Designing a minibinder for a Pelagibacterium LPS-assembly lipoprotein

The target is the LPS-assembly lipoprotein from Pelagibacterium.

Target sequence: MSLPSLNRRHVLFGLGAALGTFALPGCTLTPVYSDRGAAAQRLNLRYAAPNSRLEQVFYQTLSARAGATRNHDAPELSVSIAISESRIGLTTVSTPLTEYQIVAAANYQVRRGDEVLVSGRRTATGGYQRSGQLVANDAAKSDAEERVVRALAETVRLALVAELSAP

Starting minibinder: SIPQQIRMTIQIMKETEEKIRQLIRQLRENKNDPELQAQLRQQLRRNERIMRQLIEYLEKLIEKLAAQ

In silico complex, binder last:
């Protein structure tokens, strides 16, 4: 008859090989969504009008978790995004593709009227590859830019939660 | 404490961002050295994984602080 499956019981116990994350303080804490946790991540911000598609992606990504308000007394987040890319060479010798790395930088401010409450600069990076197909290359670049800007928005969101939630 | 861990995590993220930028510059400056290119790409991918882990860890620290 068929072989007994090893993956049910032995694989589950084999996961007990402690990764470095289990050595961290508070390992195995029950993840809990709490009203305080969700509320603490909402920032009660207004957002500036985007000046580009990537700024729109940034605001949409950040506000999806941080929330938004129309209260004009609330502070306003604005961002300026600079994109650069670098050709960083070939990926293999035998079947070469040209590799590009995108760097996105966000300069951001949270303002109430003329007062700057928080400002900062963060960066995120990501790669894509080019072939001889121009349409595929444009799509790969655009996808990489949006992916990098979404990662940038998440990084800025977490930094803002840490800075604005301080008593 | 959790606030100290948050500050330390943010500092390590900034240092990792700088390391990634340095690796990208080195890749650009050393295009004609395939062995060095392979080493630098491996380091770049490793540091990008570290950044993703730091972001996840920071989010958990913030959630833990808020639950207190």
């Amino acid at each position: 008859m068929s072989l007994p499956s090893l993956n049910r019981r032995h694989v589950l116990f084999g996961l007990g090989a402690a990764l470095g994350t289990f050595a961290l303080p508070g390992c195995t804490l029950t993840p809990v969504y709490s009203d305080r946790g969700a509320a603490a991540q909402r920032l009660n911000l207004r957002y500036a009008a985007p000046n580009s598609r990537l700024e729109q992606v940034f605001y949409q990504t950040l506000s999806a978790r941080a929330g938004a308000t129309r209260n004009h007394d609330a502070p306003e987040l604005s961002v300026s995004i600079a994109i650069s890319e670098s050709r960083i060479g070939l990926t293999t010798v035998s079947t070469p593709l040209t590799e590009y790395q995108i760097v996105a930088a966000a300069n951001y401010q949270v303002r109430r009227g003329d007062e700057v409450l928080v400002s900062g600069r963060r960066t995120a990076t990501g790669g894509y590859q080019r072939s001889g197909q121009l349409v595929a290359n444009d799509a790969a670049k655009s996808d990489a830019e949006e992916r990098v800007v979404r990662a940038l928005a998440e990084t800025v969101r977490l930094a803002l939660v840490a800075e604005l939630s301080a008593p | 404490s959790i606030p100290q861990q948050i500050r330390m995590t943010i500092q390590i993220m900034k240092e990792t961002e700088e390391k990634i930028r340095q690796l990208i510059r080195q890749l650009r400056e050393n295009k004609n050295d395939p062995e060095l290119q392979a080493q630098l790409r491996q380091q770049l991918r490793r540091n990008e994984r570290i950044m993703r882990q730091l972001i996840e860890y920071l989010e958990k620290l913030i959630e833990k602080l808020a639950a207190q």

Every structure and binding outcome here comes from computation, not measurement.

Trial 1. Three binder residues change: arginine 28 to glycine, lysine 64 to leucine and glutamine 68 to leucine. Only Arg28, in the first helix, has a steady contact, a hydrogen bond to target Ser86. Predicted affinity falls sharply from the starting design, with no reliable binding pose. Glycine cannot make that side-chain bond and tends to loosen helices, so it is the likeliest culprit.

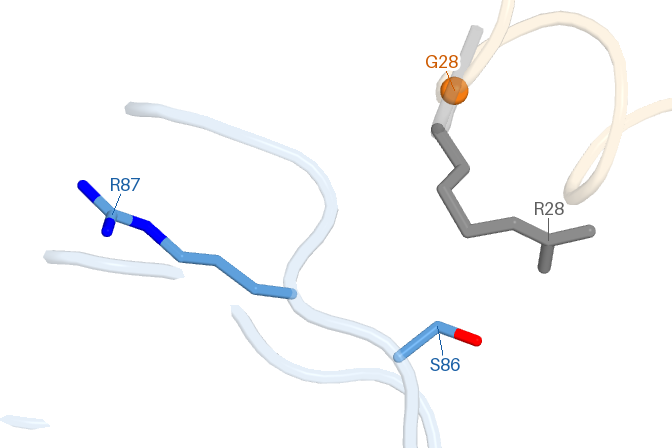
Arginine 28 to glycine near target Ser86 and Arg87, overlaid on the earlier pose, with the old side chain gray, the new orange and target residues blue. In every panel, a dashed line is a polar contact in that particular model; the text follows the consensus of the predictions, so the two can differ.

Trial 2. Isoleucine 6 to arginine is paired with lysine 64 to leucine. Ile6 grazes target Ala162, while Lys64 has no lasting contact. Predicted affinity falls. Arg6 rests against Ala162 and Leu64 stays off the target, so the contacts leave the loss unexplained.

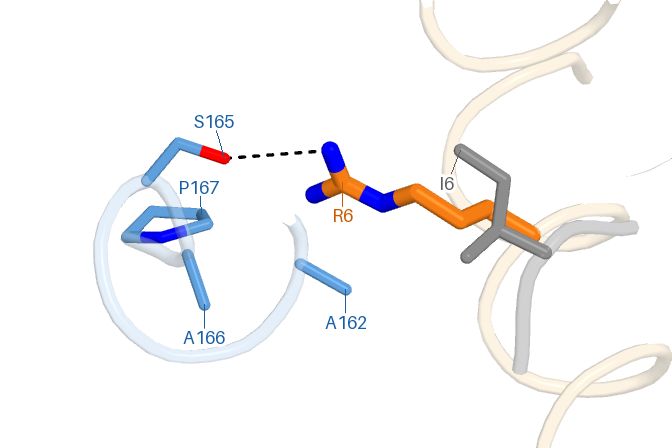
Isoleucine 6 to arginine beside target Ala162, Ser165 and Ala166.

Trial 3. The substitutions are isoleucine 10 to leucine and glutamate 63 to glutamine. Ile10 brushes target Arg122 and Ala162, and Glu63 brushes target Gln41. Predicted affinity rises sharply, making this the running best. Leu10 packs against target Ala159 and gains a backbone hydrogen bond with Arg122, while Gln63 remains peripheral. Leucine, branching farther from the backbone, may fit better between the target's helix and strand, though neither substitution is tested alone.

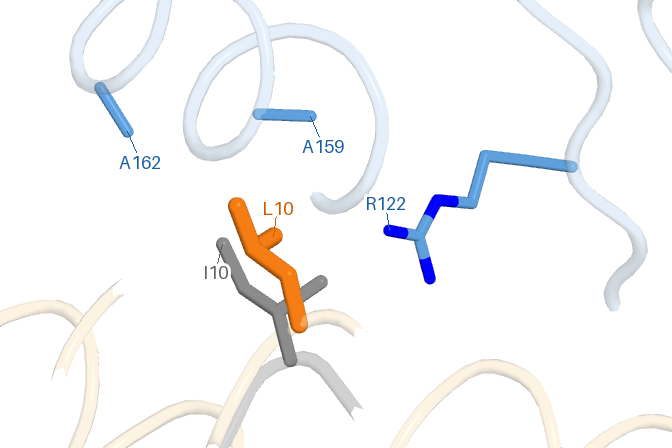
Isoleucine 10 to leucine among target Arg122, Ala159 and Ala162.

Trial 4. Next come glutamate 17 to glutamine and asparagine 32 to tyrosine. Glu17, in the first helix, forms a salt bridge with target Arg122 and a hydrogen bond to the backbone of target Thr123. Asn32, in the loop, skims target Leu90 and Thr91. The result is a large fall in predicted affinity. Gln17 merely leans on Thr123, and Tyr32 on Leu90. Glutamine has roughly glutamate's shape without its charge, suggesting that the salt bridge matters.

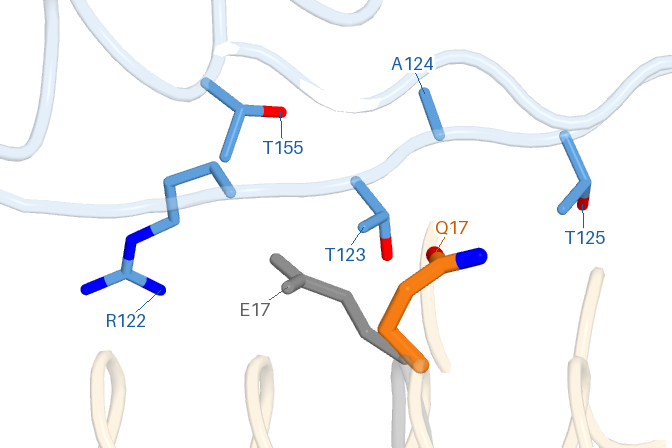
Glutamate 17 to glutamine near target Arg122, Thr123 and Thr125.

Trial 5. This trial takes glutamate 17 to serine and leucine 27 to valine. Glu17 pairs with target Arg122, and Leu27 lies against target Ile88. Predicted affinity falls steeply. The binder adopts a different pose, in which neither new residue holds a contact. Shortening both side chains probably removes two anchors of the first helix.

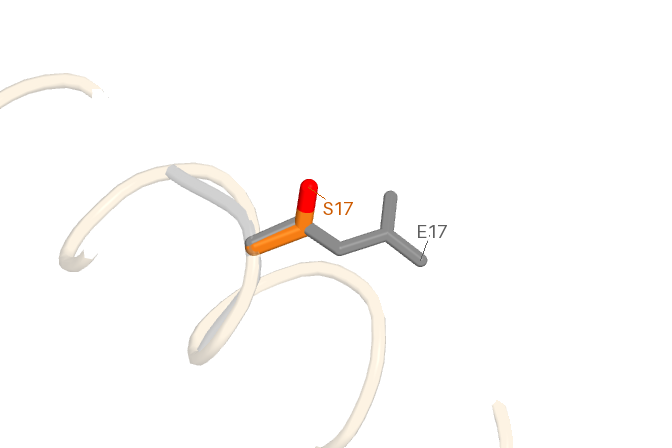
Glutamate 17 to serine, with the old binder overlaid on the new pose and no target residue near enough to draw.

Trial 6. Glutamate 17 to tyrosine comes with isoleucine 24 to valine, altering the binder's partner for target Arg122 and the residue nestled against target Gln101 and Thr125. Predicted affinity falls far below the running best, and no credible pose emerges. Tyrosine lacks the negative charge and valine is a carbon shorter, so either could contribute.

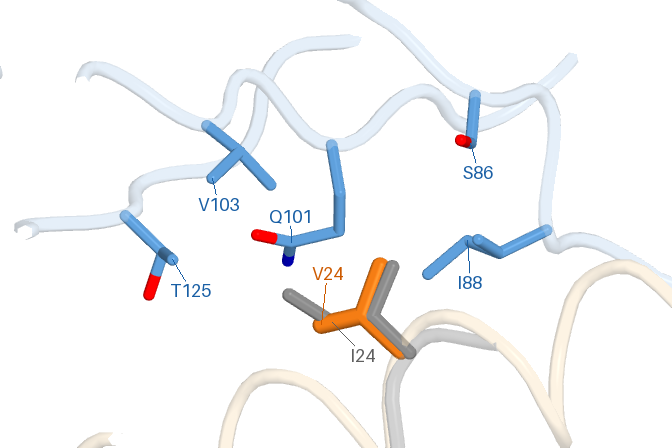
Isoleucine 24 to valine, overlaid on the earlier pose near target Gln101, Val103 and Thr125.

Trial 7. The changes are isoleucine 6 to tryptophan and arginine 28 to histidine. Ile6 only just reaches target Ala162, whereas Arg28 both packs against and hydrogen-bonds to target Ser86. Predicted affinity falls heavily, leaving no dependable pose. Tryptophan may be too bulky, or histidine too short to reach Ser86.

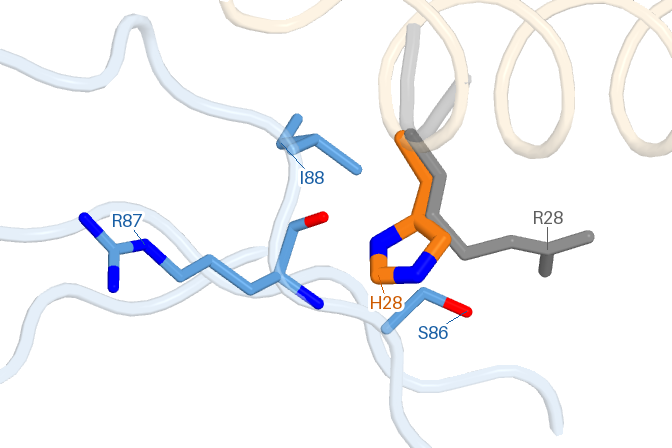
Arginine 28 to histidine, overlaid on the earlier pose near target Ser86, Arg87 and Ile88.

Trial 8. Glutamate 17 to proline and arginine 28 to lysine replace the binder's partners for target Arg122 and Ser86. A large fall in predicted affinity follows, and the pose is uncertain. Proline removes the charge and disrupts helical hydrogen bonding, which could account for the loss whatever lysine does.

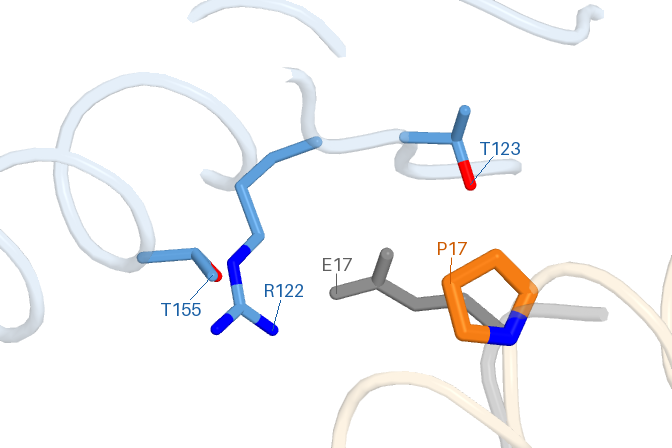
Glutamate 17 to proline, overlaid on the earlier pose near target Arg122, Thr123 and Thr155.

Trial 9. Isoleucine 24 to phenylalanine is joined by a reversal, glutamine 63 to glutamate. Ile24 sits on target Gln101 and Thr125, and Gln63 hardly meets target Gln41. Predicted affinity falls sharply. Phe24 also reaches target Ile88, but the pose shifts, and binder Leu10 and Glu17 lose their bonds to target Arg122. The larger ring may push the helix out of place, though the reversal could share the blame.

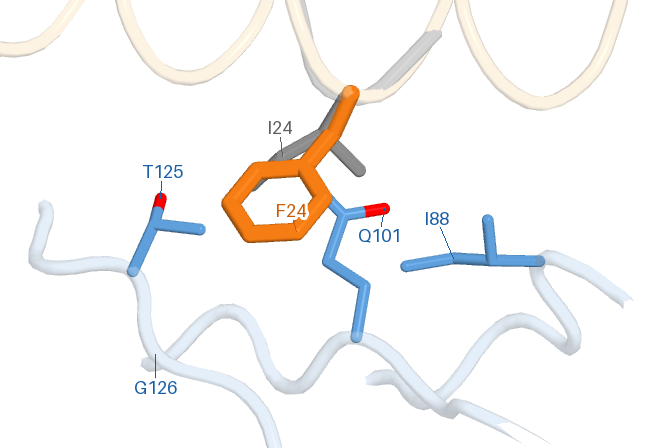
Isoleucine 24 to phenylalanine near target Ile88, Gln101 and Thr125, with the old binder overlaid on the new pose.

Trial 10. Here the substitutions are lysine 14 to aspartate and isoleucine 24 to arginine. Lys14 grazes target Arg121 and Arg122, while Ile24 covers target Gln101 and Thr125. Predicted affinity falls a long way. In a shifted pose, Arg24 lies on target Val103, and Asp14 forms a salt bridge with Arg122 as Glu17 loses its own. The new bridge apparently cannot offset the disturbed packing.

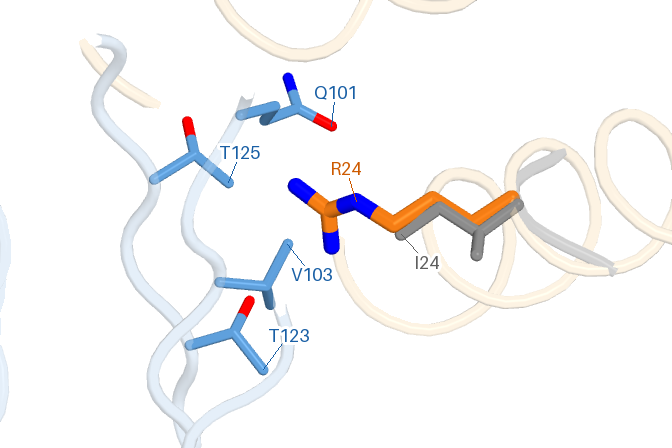
Isoleucine 24 to arginine near target Gln101, Val103 and Thr125, with the old binder overlaid on the new pose.

Trial 11. The second helix receives glutamine 37 to leucine, leucine 58 to tryptophan and alanine 66 to tryptophan. Gln37 hydrogen-bonds to the backbone of target Ile88 and touches target Leu90. Leu58 packs against target Leu158, and Ala66 skims target Arg36, Gly37 and Ala40. Predicted affinity falls greatly, with no trustworthy pose. A lost hydrogen bond and crowding by either tryptophan are both plausible causes.

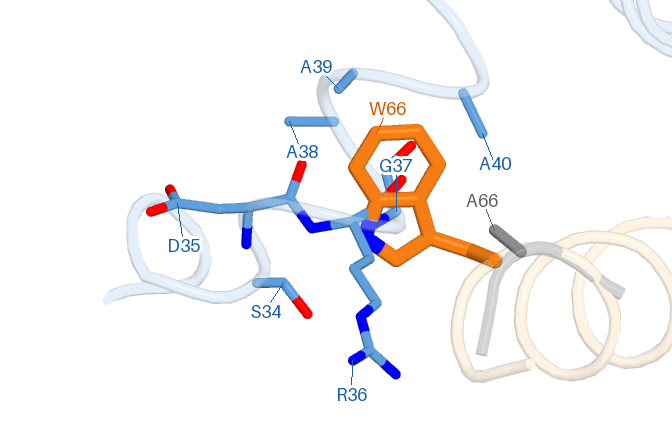
Alanine 66 to tryptophan, overlaid on the earlier pose near target Arg36, Gly37 and Ala40.

Trial 12. This set is lysine 14 to tryptophan, isoleucine 24 to threonine and aspartate 33 to isoleucine. Lys14 brushes target Arg121 and Arg122, Ile24 rests on target Gln101 and Thr125, and Asp33 grazes target Leu90. The fall in predicted affinity is large. Trp14 stays marginal, Ile33 has no steady contact, and Thr24 trades isoleucine's partners for target Val103. Smaller, larger and polar replacements have now all accompanied losses, suggesting that position 24 needs isoleucine's particular hydrophobic shape.

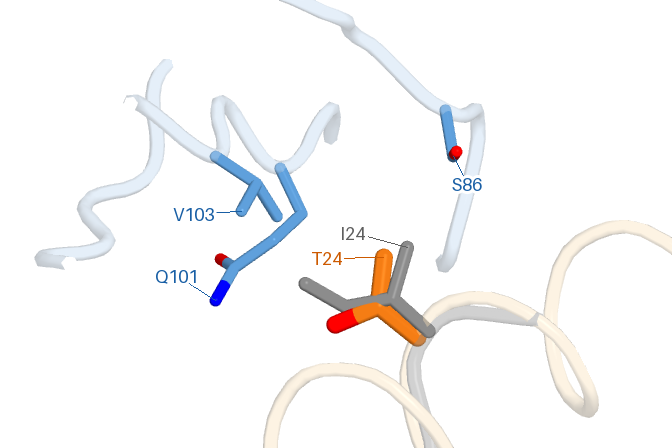
Isoleucine 24 to threonine near target Ser86, Gln101 and Val103, with the old binder overlaid on the new pose.

Trial 13. Lysine 31 to alanine accompanies isoleucine 62 to valine. Lys31, in the loop, lies against target Arg87 and shares a backbone hydrogen bond with target Thr91, while Ile62 packs against target Val161. Predicted affinity holds about level, and the running best stays. Ala31 loses both contacts, and Val62 touches target Leu158 and Val161. The lysine's contacts may be dispensable, or the changes may cancel.

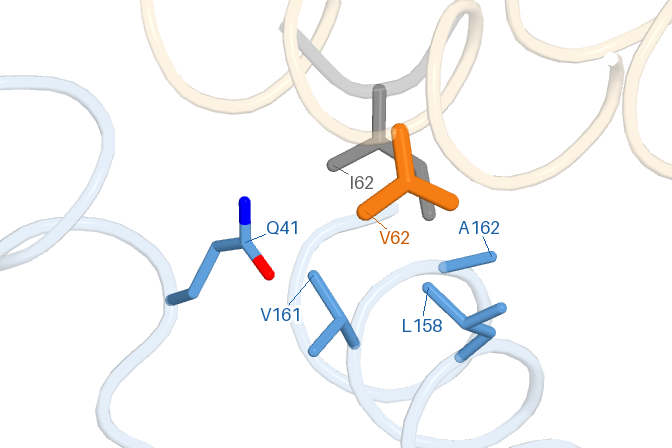
Isoleucine 62 to valine beside target Leu158, Val161 and Ala162.

Trial 14. The substitutions are isoleucine 20 to valine, leucine 27 to phenylalanine and lysine 31 to asparagine. The old residues lean on target Thr125, Ile88 and Arg87 respectively, and Lys31 also bonds to target Thr91. Predicted affinity is essentially unchanged, so none is kept. Val20 and Phe27 retain their partners, while Asn31 only brushes Arg87. Positions 20 and 27 seem to allow some variation in hydrophobic size.

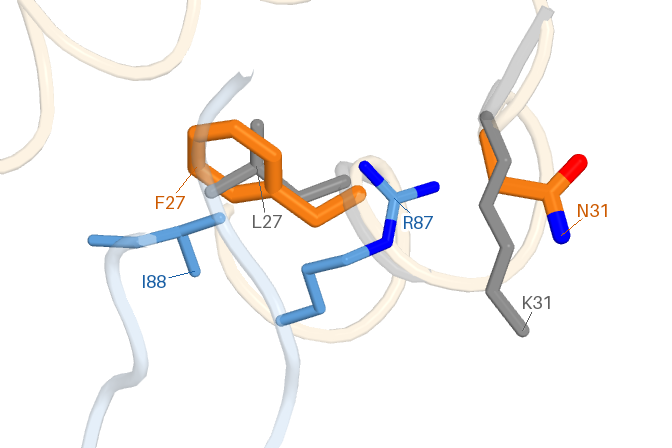
Lysine 31 to asparagine and leucine 27 to phenylalanine near target Arg87 and Ile88, with the old binder overlaid on the new pose.

Trial 15. Arginine 21 to glutamate is combined with glutamate 48 to glutamine. Arg21 packs against target Val103 and Thr123 and hydrogen-bonds to the latter, while Glu48, in the second helix, scarcely reaches target Thr125. Predicted affinity rises, and both substitutions enter the running best. Glu21 keeps the Thr123 bond and adds a salt bridge with target Arg121, while Gln48 hydrogen-bonds to target Gln101 and Thr125. An acid suits this arginine-bearing strand, and an amide can both donate and accept hydrogen bonds, so either may help.

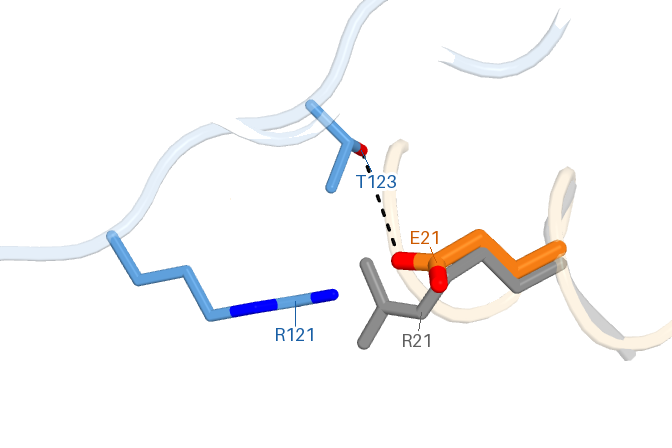
Arginine 21 to glutamate near target Arg121 and Thr123, with the old binder overlaid on the new pose.

Trial 16. Methionine 8 to valine and leucine 58 to tyrosine are tried together. Met8 has no steady target contact, and Leu58 rests on target Leu158. Predicted affinity falls sharply. Val8 remains out of contact. Tyr58 keeps the packing and adds a hydrogen bond to the backbone of Leu158, but binder Glu59 loses touch with that residue and Leu10 loses its bond to target Arg122. As with tryptophan, an aromatic ring may be too bulky here.

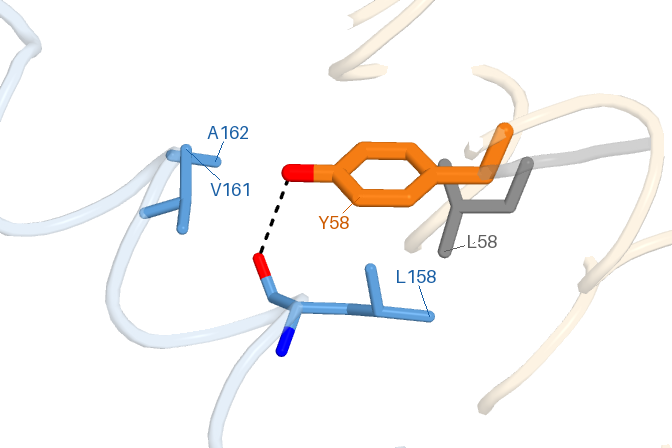
Leucine 58 to tyrosine beside target Leu158, Val161 and Ala162.

Trial 17. The binder takes lysine 14 to glutamate, arginine 28 to glutamate and leucine 58 to proline. Lys14 skims target Arg121 and Arg122, Arg28 hydrogen-bonds to target Ser86, and Leu58 meets target Leu158. Predicted affinity falls. The new residues keep those partners, but the pose shifts and binder Glu21 loses its salt bridge with Arg121. Proline may distort the second helix, although the two charge reversals could also matter.

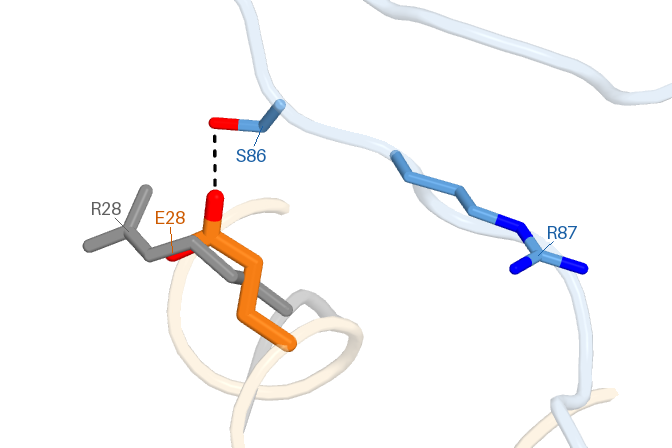
Arginine 28 to glutamate beside target Ser86 and Arg87.

Trial 18. The changes are lysine 14 to threonine, lysine 31 to isoleucine and isoleucine 62 to leucine. Lys14 grazes target Arg121 and Arg122, Lys31 now only brushes target Arg87, and Ile62 packs against target Gln41, Leu158 and Val161. Predicted affinity rises, and all three are carried forward. Thr14 hydrogen-bonds to Arg122, Ile31 lies against Arg87 and target Gly89, and Leu62 exchanges Gln41 for target Ala162. Removing positive charges near arginines and improving hydrophobic fit may both help, despite lost contacts with target Thr123.

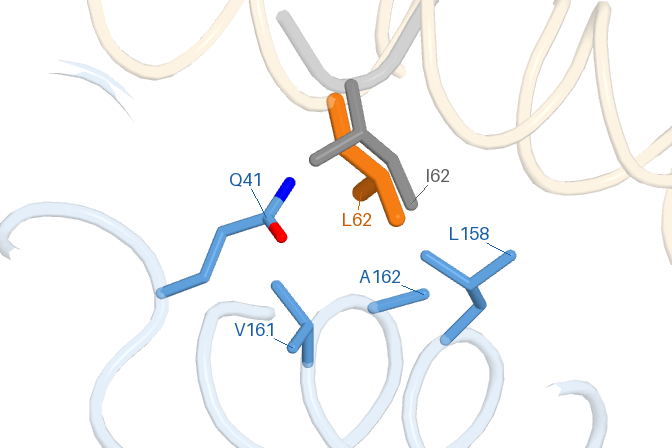
Isoleucine 62 to leucine among target Gln41, Leu158, Val161 and Ala162.

Trial 19. Glutamate 15 to tyrosine is paired with alanine 66 to lysine. Glu15 forms a salt bridge with target Arg8, and Ala66 lightly touches target Ala40. Predicted affinity stays about the same, so the running best stands. Tyr15 loses its contact, while Lys66 packs against Ala40 and hydrogen-bonds to its backbone. The gain may balance the loss, or both may matter little.

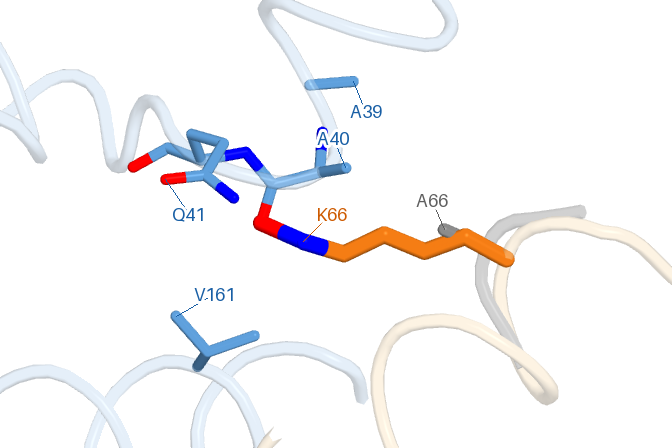
Alanine 66 to lysine near target Ala39, Ala40 and Gln41.

The best design overall comes from trial 18, with predicted affinity far above the starting design's. It carries Leu10, Thr14, Glu21, Ile31, Gln48, Leu62 and Gln63.

Final minibinder: SIPQQIRMTLQIMTETEEKIEQLIRQLRENINDPELQAQLRQQLRRNQRIMRQLIEYLEKLLQKLAAQ

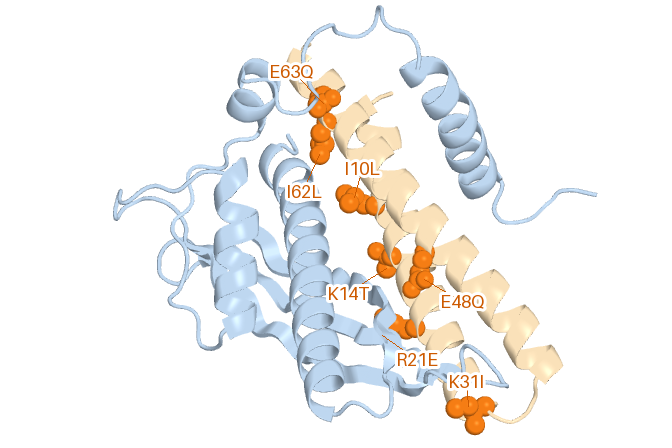
The final complex, with the target pale blue, the binder pale orange and side chains that differ from the start as orange spheres.

The predictions favor a binder that meets target Arg121 and Arg122 with glutamates at positions 21 and 17, supported by threonine at 14 and leucine at 10. Along the target's strands, they favor isoleucine at 24 and glutamine at 48 against Gln101 and Thr125, hydrophobic residues at 20, 27 and 31, and arginine at 28 for Ser86. Leucines at binder positions 58 and 62 suit the hydrophobic helix surface around target Leu158 and Val161. Binder Arg41 and Glu59, never varied, add salt bridges to target Glu99 and to target Arg65 and Arg157 respectively.

Because substitutions always came in groups, individual preferences remain inferences. Still, the predictions argue against replacing binder Glu17, Ile24 or Arg28, placing aromatic rings at 58, or putting proline in either helix. They also disfavor new contacts that come at the cost of the first helix's hold on target Arg122.